# Side-chain swaps in a minibinder against an ArnR1-like winged helix-turn-helix domain-containing protein

The target was an ArnR1-like winged helix-turn-helix domain-containing protein.

Target sequence: MSERRSKAHVLIDILKVIRDNGRAKPTHILYKANLSHKLMKQYLEMLMQNEFIETVDSQGHVNYKITKKGLKFIEEFKKIEKFSEAFGLPL

Starting binder sequence: SESKKETKKLIKMLSKIEKTLGKIIEILSDVDDDDDDDDVDETLFLILKIIRSALKYLKKLLQ

All structures and binding outcomes described here came from computation, not experiment.

## D33A/I47T

The first candidate, D33A/I47T, was predicted to bind better than the starting design and became the reference. In the binder's loop, D33 had rested against target K7, whereas alanine only grazed K7 and L39. In helix 2, threonine kept isoleucine's contacts with target L89 and L91 but gave up F83 and S84. Binder V31 gained target M46, and binder D32 added a hydrogen bond to target Q42. The loop may have settled more favorably, but neither swap could be credited alone.

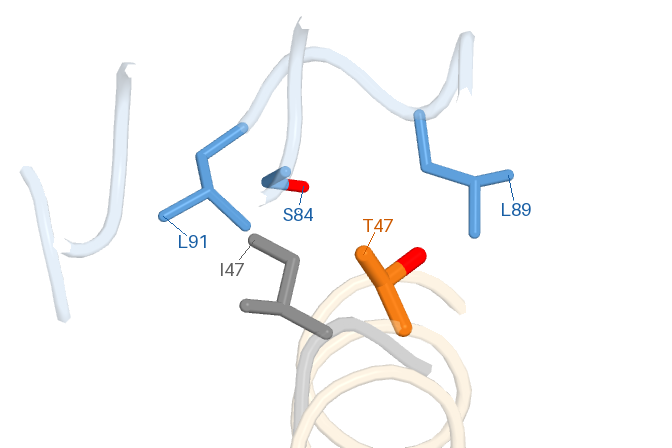
I47T near target S84, L89 and L91, with the old binder laid onto the new pose (old side chain gray, new orange, target residues blue). The close-ups each come from a single predicted structure, whose polar contacts are dashed; the text goes by what most predictions agree on, which may be fewer bonds.

## D39F/I51P

Predicted binding worsened with D39F/I51P. Binder loop residue D39 had brushed target R4, and phenylalanine found no lasting partner. In helix 2, P51 retained target F83 but lost S84, while the binder's backbone hydrogen bonds from L28 and V31 to target K7 disappeared. Proline may have strained the helix, although its effect was not isolated.

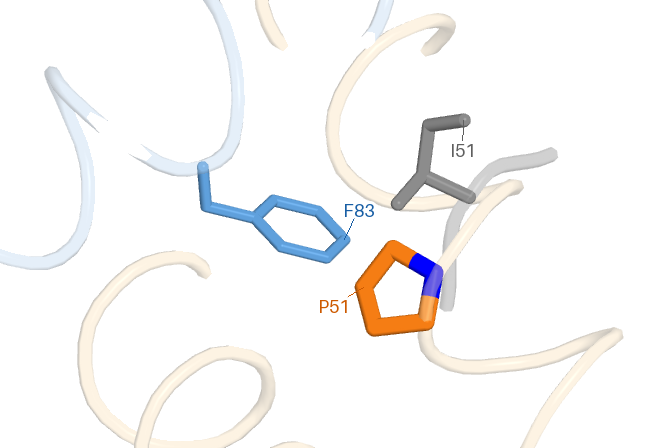
I51P beside target F83, with the old binder laid onto the new pose.

## D30V/D32S

The D30V/D32S candidate was predicted to bind about as well as the reference and was not kept. Valine in helix 1 lay against target M46 as aspartate had. In the loop, serine preserved only the backbone hydrogen bond to target Q42, and binder D34 lost target R5, V10 and L39. These contacts were apparently dispensable or offset, perhaps by binder L44 reaching target K7.

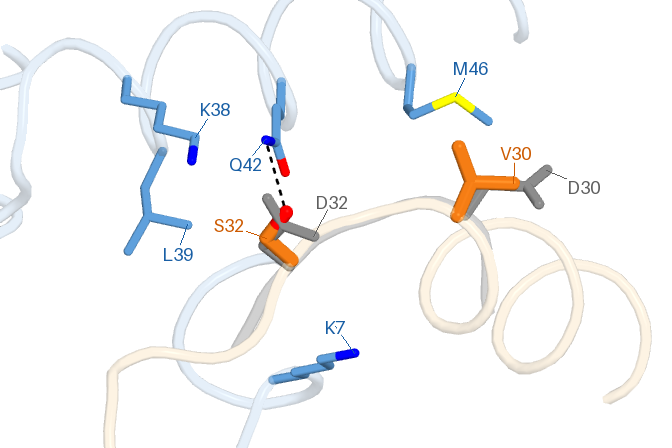
D30V/D32S with target K7, K38, L39, Q42 and M46.

## D34N

With D34N alone, the binder was predicted to bind worse. This loop aspartate had formed a salt bridge with target R5 and touched V10 and L39, whereas asparagine merely skimmed K7. Binder D32 also lost its backbone hydrogen bond to target Y43. A negative charge probably suited this basic region, though the R5 bridge was an incomplete explanation, since the preceding candidate had lost it without penalty.

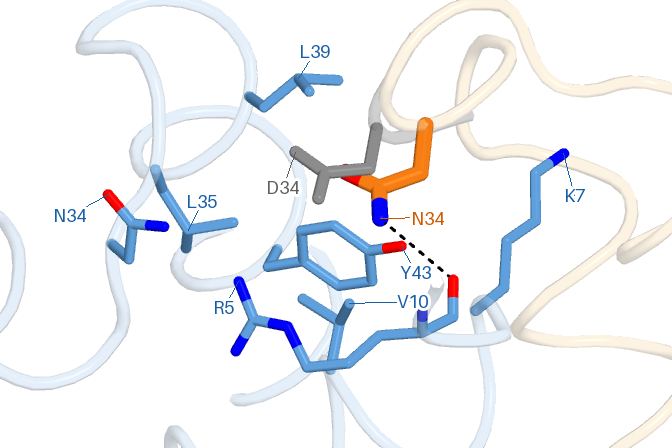
D34N among target R5, K7, V10, L39 and Y43.

## D30M/L48F

D30M/L48F left predicted binding essentially unchanged, so the reference stayed. Binder M30 met target M46, as aspartate and valine had, suggesting a tolerant position. In helix 2, the larger F48 kept target L91 and also reached A8. That added packing came alongside losses in the loop, including binder V31's contact with target M46.

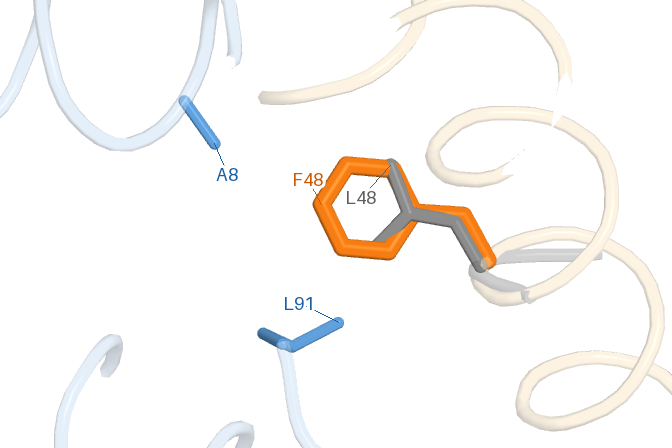
L48F with target A8 and L91.

## D41E/F45W

The candidate carrying D41E/F45W was predicted to bind worse. Both binder D41, in the loop, and F45, in helix 2, had leaned on target K7, with D41 also hydrogen bonding to its backbone. The longer glutamate formed a salt bridge with K7 instead, and tryptophan made no stable contact. The binder shifted, and its V31 lost target Q42 and M46, so the new charge pair apparently did not make up for the altered fit.

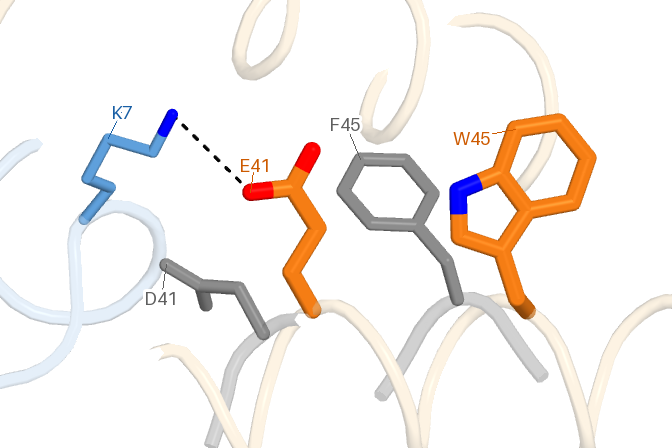
D41E/F45W around target K7, with the old binder laid onto the new pose.

## I24L

I24L was predicted to improve binding and joined D33A/I47T in the reference. Leucine in helix 1 sat against target F73 and F77 just as isoleucine had, and binder I17 gained target K79. The contacts offered little explanation. Leucine's greater helix propensity, or a closer fit to the aromatic rings, may have helped.

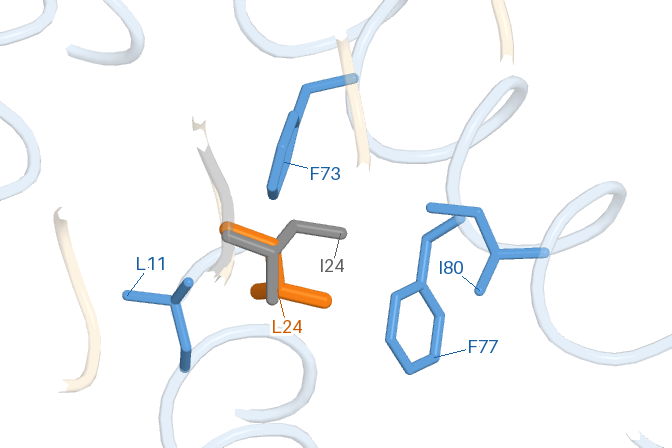
I24L with target L11, F73, F77 and I80.

## T43L/I51V

Against the new reference, T43L/I51V was predicted to bind worse. In helix 2, T43 had lacked a steady partner, and leucine only brushed target L89, P90 and L91. Binder I51 had spanned target F83, S84 and F87, but the shorter valine reached F83 alone. As with I51P, reduced coverage there was a plausible cause, confounded by a second swap.

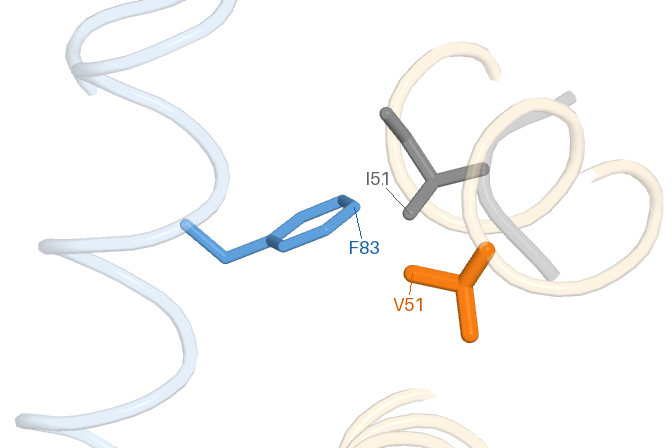
I51V beside target F83, with the old binder laid onto the new pose.

## I50Q

The single swap I50Q made predicted binding far worse. Isoleucine in helix 2 had made only glancing contact with target L89, and glutamine engaged it more fully. However, the binder moved, its V31 lost target Q42 and M46, and its L28 lost a backbone hydrogen bond to target K7. A polar group may have been poorly accommodated beside the target's hydrophobic tail, disturbing the wider interface.

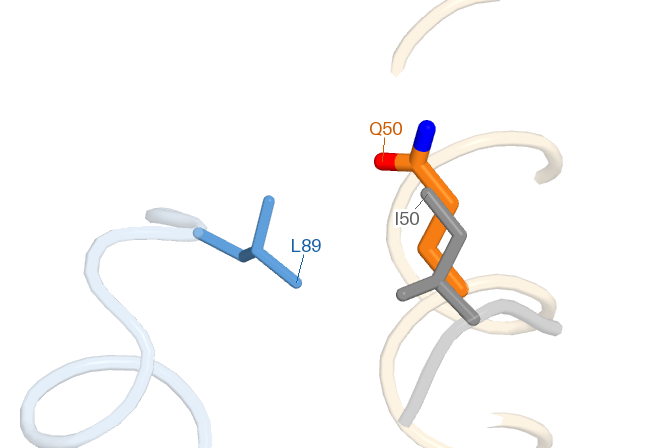
I50Q next to target L89.

## L24N/D41W/L48V

L24N/D41W/L48V was predicted to bind far worse. No reliable binding arrangement emerged, leaving the new contacts unknown. In the reference, binder L24 had contacted target F73 and F77, binder D41 had bonded to target K7's backbone, and binder L48 had touched target L91. A polar amide facing aromatic rings, a bulky loop residue or reduced helix 2 packing could each have contributed.

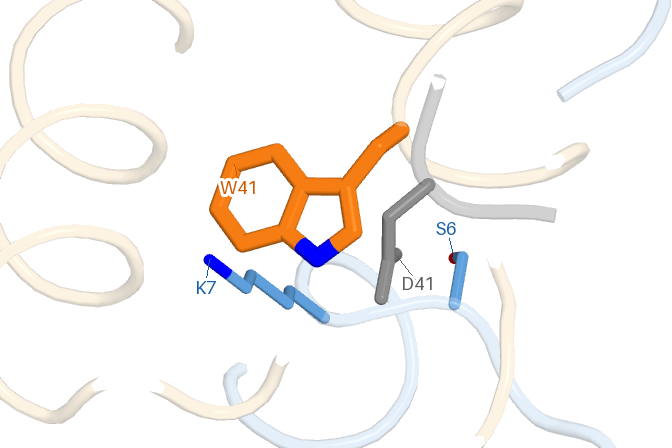
D41W near target S6 and K7, with the variant laid onto the earlier design's pose.

## V31L

Lengthening a loop side chain through V31L gave a candidate predicted to bind worse. Leucine retained target Q42, Y43 and M46 but lost valine's backbone hydrogen bond to K7. Binder L28 lost its own bond to target K7 and its contact with L11. The extra bulk seemed to unsettle the loop, despite a new salt bridge between binder D32 and target K7.

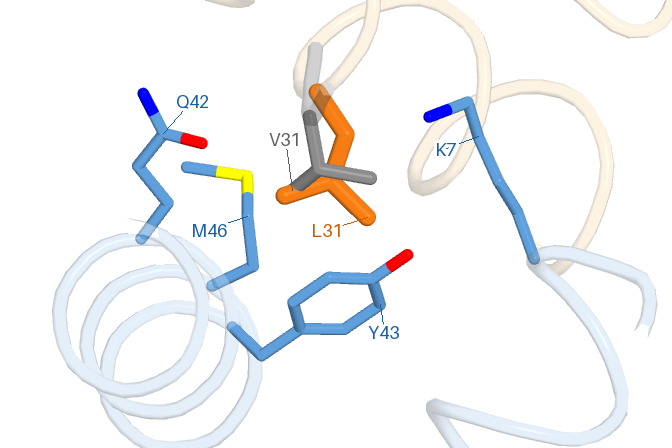
V31L with target K7, Q42, Y43 and M46.

## L21F/L24I/I50H

Predicted binding was far worse for L21F/L24I/I50H, which could not be placed on the target with confidence. Previously, binder L21 had rested on target I80, binder L24 on target F73 and F77, and binder I50 lightly on target L89. Because earlier designs had accommodated I24, the bulky F21 or the more polar H50 seemed likelier to account for so large a loss.

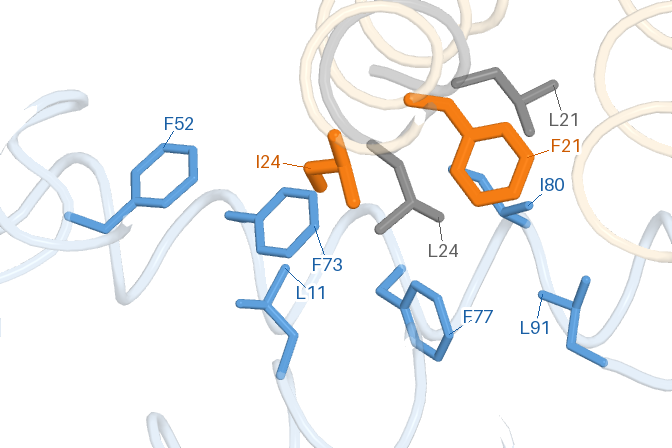
L21F/L24I with target L11, F52, F73, F77, I80 and L91.

## L28N/V31I/D41Q

The L28N/V31I/D41Q candidate was predicted to bind far worse. In helix 1, L28 had covered target K7, A8 and L11, while asparagine kept only K7, without the backbone hydrogen bond. In the loop, I31 traded packing against target Q42 for K7, and Q41 lost its hold on K7. The binder also shifted. Lost hydrophobic cover at position 28 was a reasonable but untested explanation.

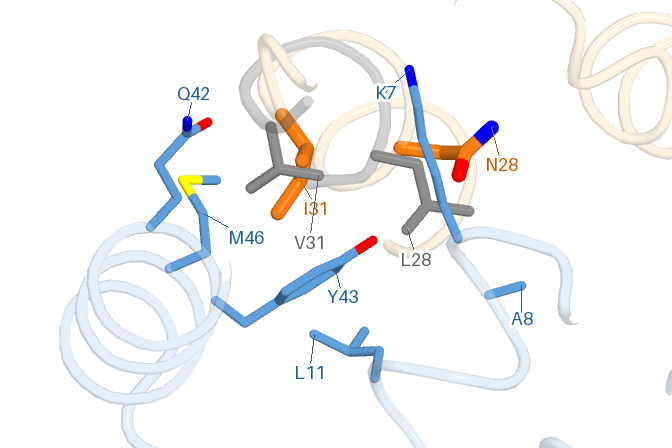
L28N/V31I with target K7, A8, L11, Q42, Y43 and M46.

## M13S/I17Q/A54T

With M13S/I17Q/A54T, the binder was predicted to bind better, and all three swaps entered the reference. In helix 1, S13 grazed target E76 where methionine had lacked a partner, and Q17 extended from target K79 to I80. In helix 2, T54 exchanged alanine's contact with target F87 for a light touch on F83.

The binder repositioned, bringing its L14, K23 and L24 against target F83, F52 and A8, respectively, while its L28 and V31 gave up their backbone bonds to target K7. Broader helix 1 packing may have underlain the gain, which could not be assigned to one swap.

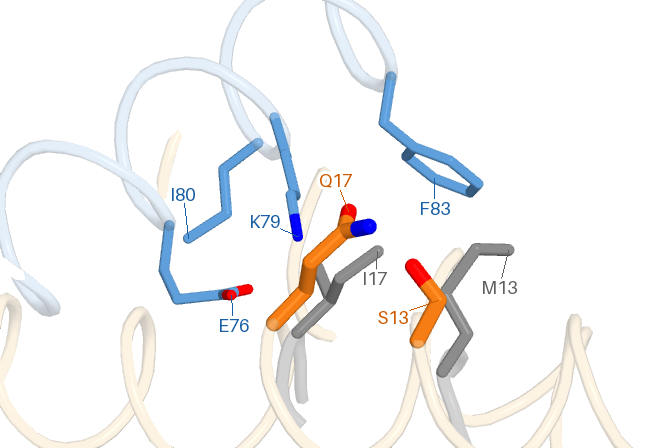
M13S/I17Q with target E76, K79, I80 and F83.

## K23R/L24P/I50L

K23R/L24P/I50L was predicted to bind far worse and yielded no trustworthy model of the complex. Binder K23 had hydrogen bonded to target N50 and lain along F52 and F73. Binder L24 had contacted target A8, F73 and F77, and binder I50 had covered target F83 and F87. Proline probably disrupted helix 1 at a central contact, although the other swaps could not be cleared.

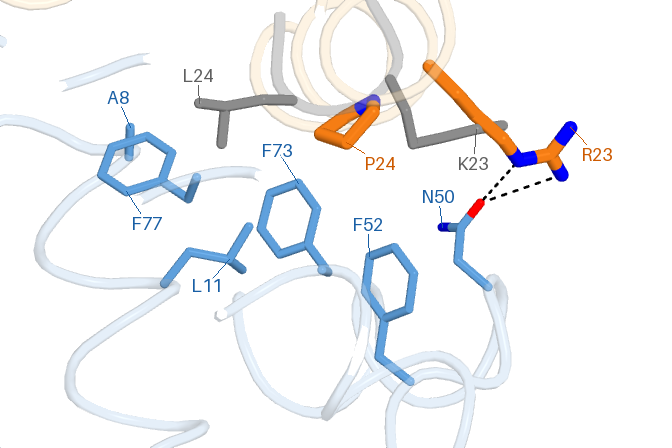
K23R/L24P with target A8, L11, N50, F52, F73 and F77.

## K16R/T54W

No appreciable change in predicted binding followed K16R/T54W, and neither swap was kept. In helix 1, arginine preserved lysine's packing against target E76 and added a salt bridge, but approached the positively charged target K72 and K79. Attraction and repulsion may have cancelled. In helix 2, tryptophan covered target F83 and F87, where threonine had only skimmed F83, without a net benefit for the pair.

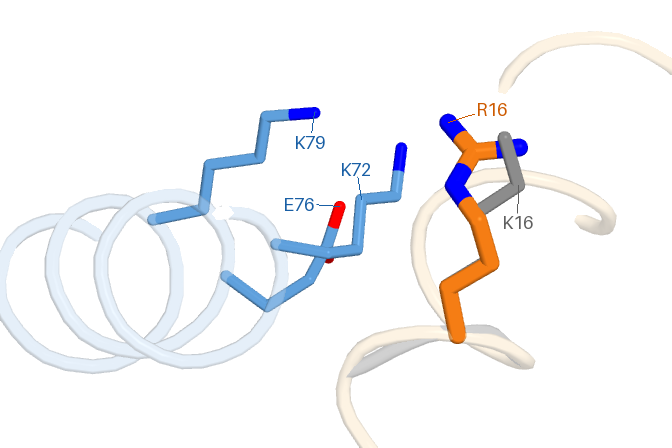
K16R with target K72, E76 and K79.

## Q17M/G22K

Q17M/G22K was predicted to bind much like the reference, which was retained. In helix 1, methionine kept glutamine's contacts with target K79 and I80 and added F83, while neither glycine nor lysine at position 22 steadily engaged the target. Position 17 appeared to accept a long, flexible side chain whether polar or not.

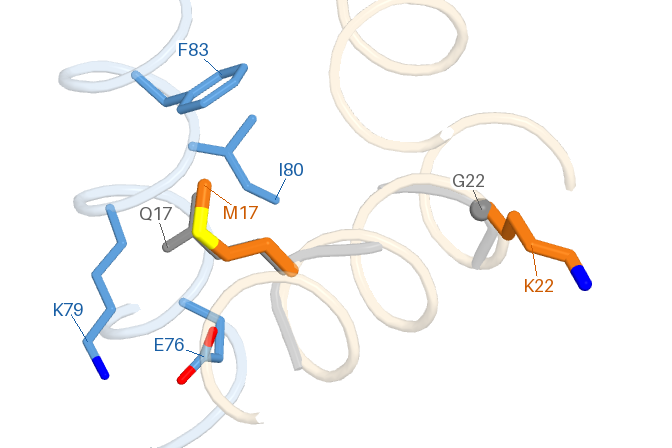
Q17M/G22K with target E76, K79, I80 and F83.

## M13S/I17Q/I24L/D33A/I47T/A54T

The best design overall carried M13S/I17Q/I24L/D33A/I47T/A54T. It was predicted to bind far better than the starting binder, and its interface was modelled with confidence.

Final binder sequence: SESKKETKKLIKSLSKQEKTLGKLIEILSDVDADDDDDDVDETLFLTLKIIRSTLKYLKKLLQ

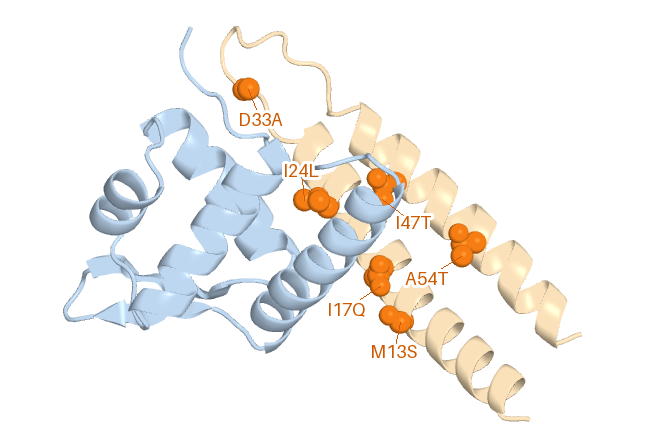
The whole final complex, with the target pale blue, the binder pale orange and side chains that differ from the start as orange spheres.

The predictions favored a largely aliphatic face on binder helix 1: L21 against target I80, L24 against A8, F73 and F77, I27 against L11, M46 and F52, and L28 against K7 and A8. Binder K23 added a hydrogen bond to target N50. On helix 2, binder I50 and I51 covered target F83, with I50 also reaching F87.

Single swaps gave the clearest preferences on the binder: leucine over isoleucine at 24, valine over leucine at 31, isoleucine over glutamine at 50, and aspartate over asparagine at 34, which ultimately paired with target K38. Binder positions 17, 30 and 54 appeared more permissive, and extra contacts did not ensure better predicted binding. Less directly, the combined swaps argued against proline in either helix, polar residues at 24 or 28, added bulk at 21, a shorter side chain at 51 and replacement of D41.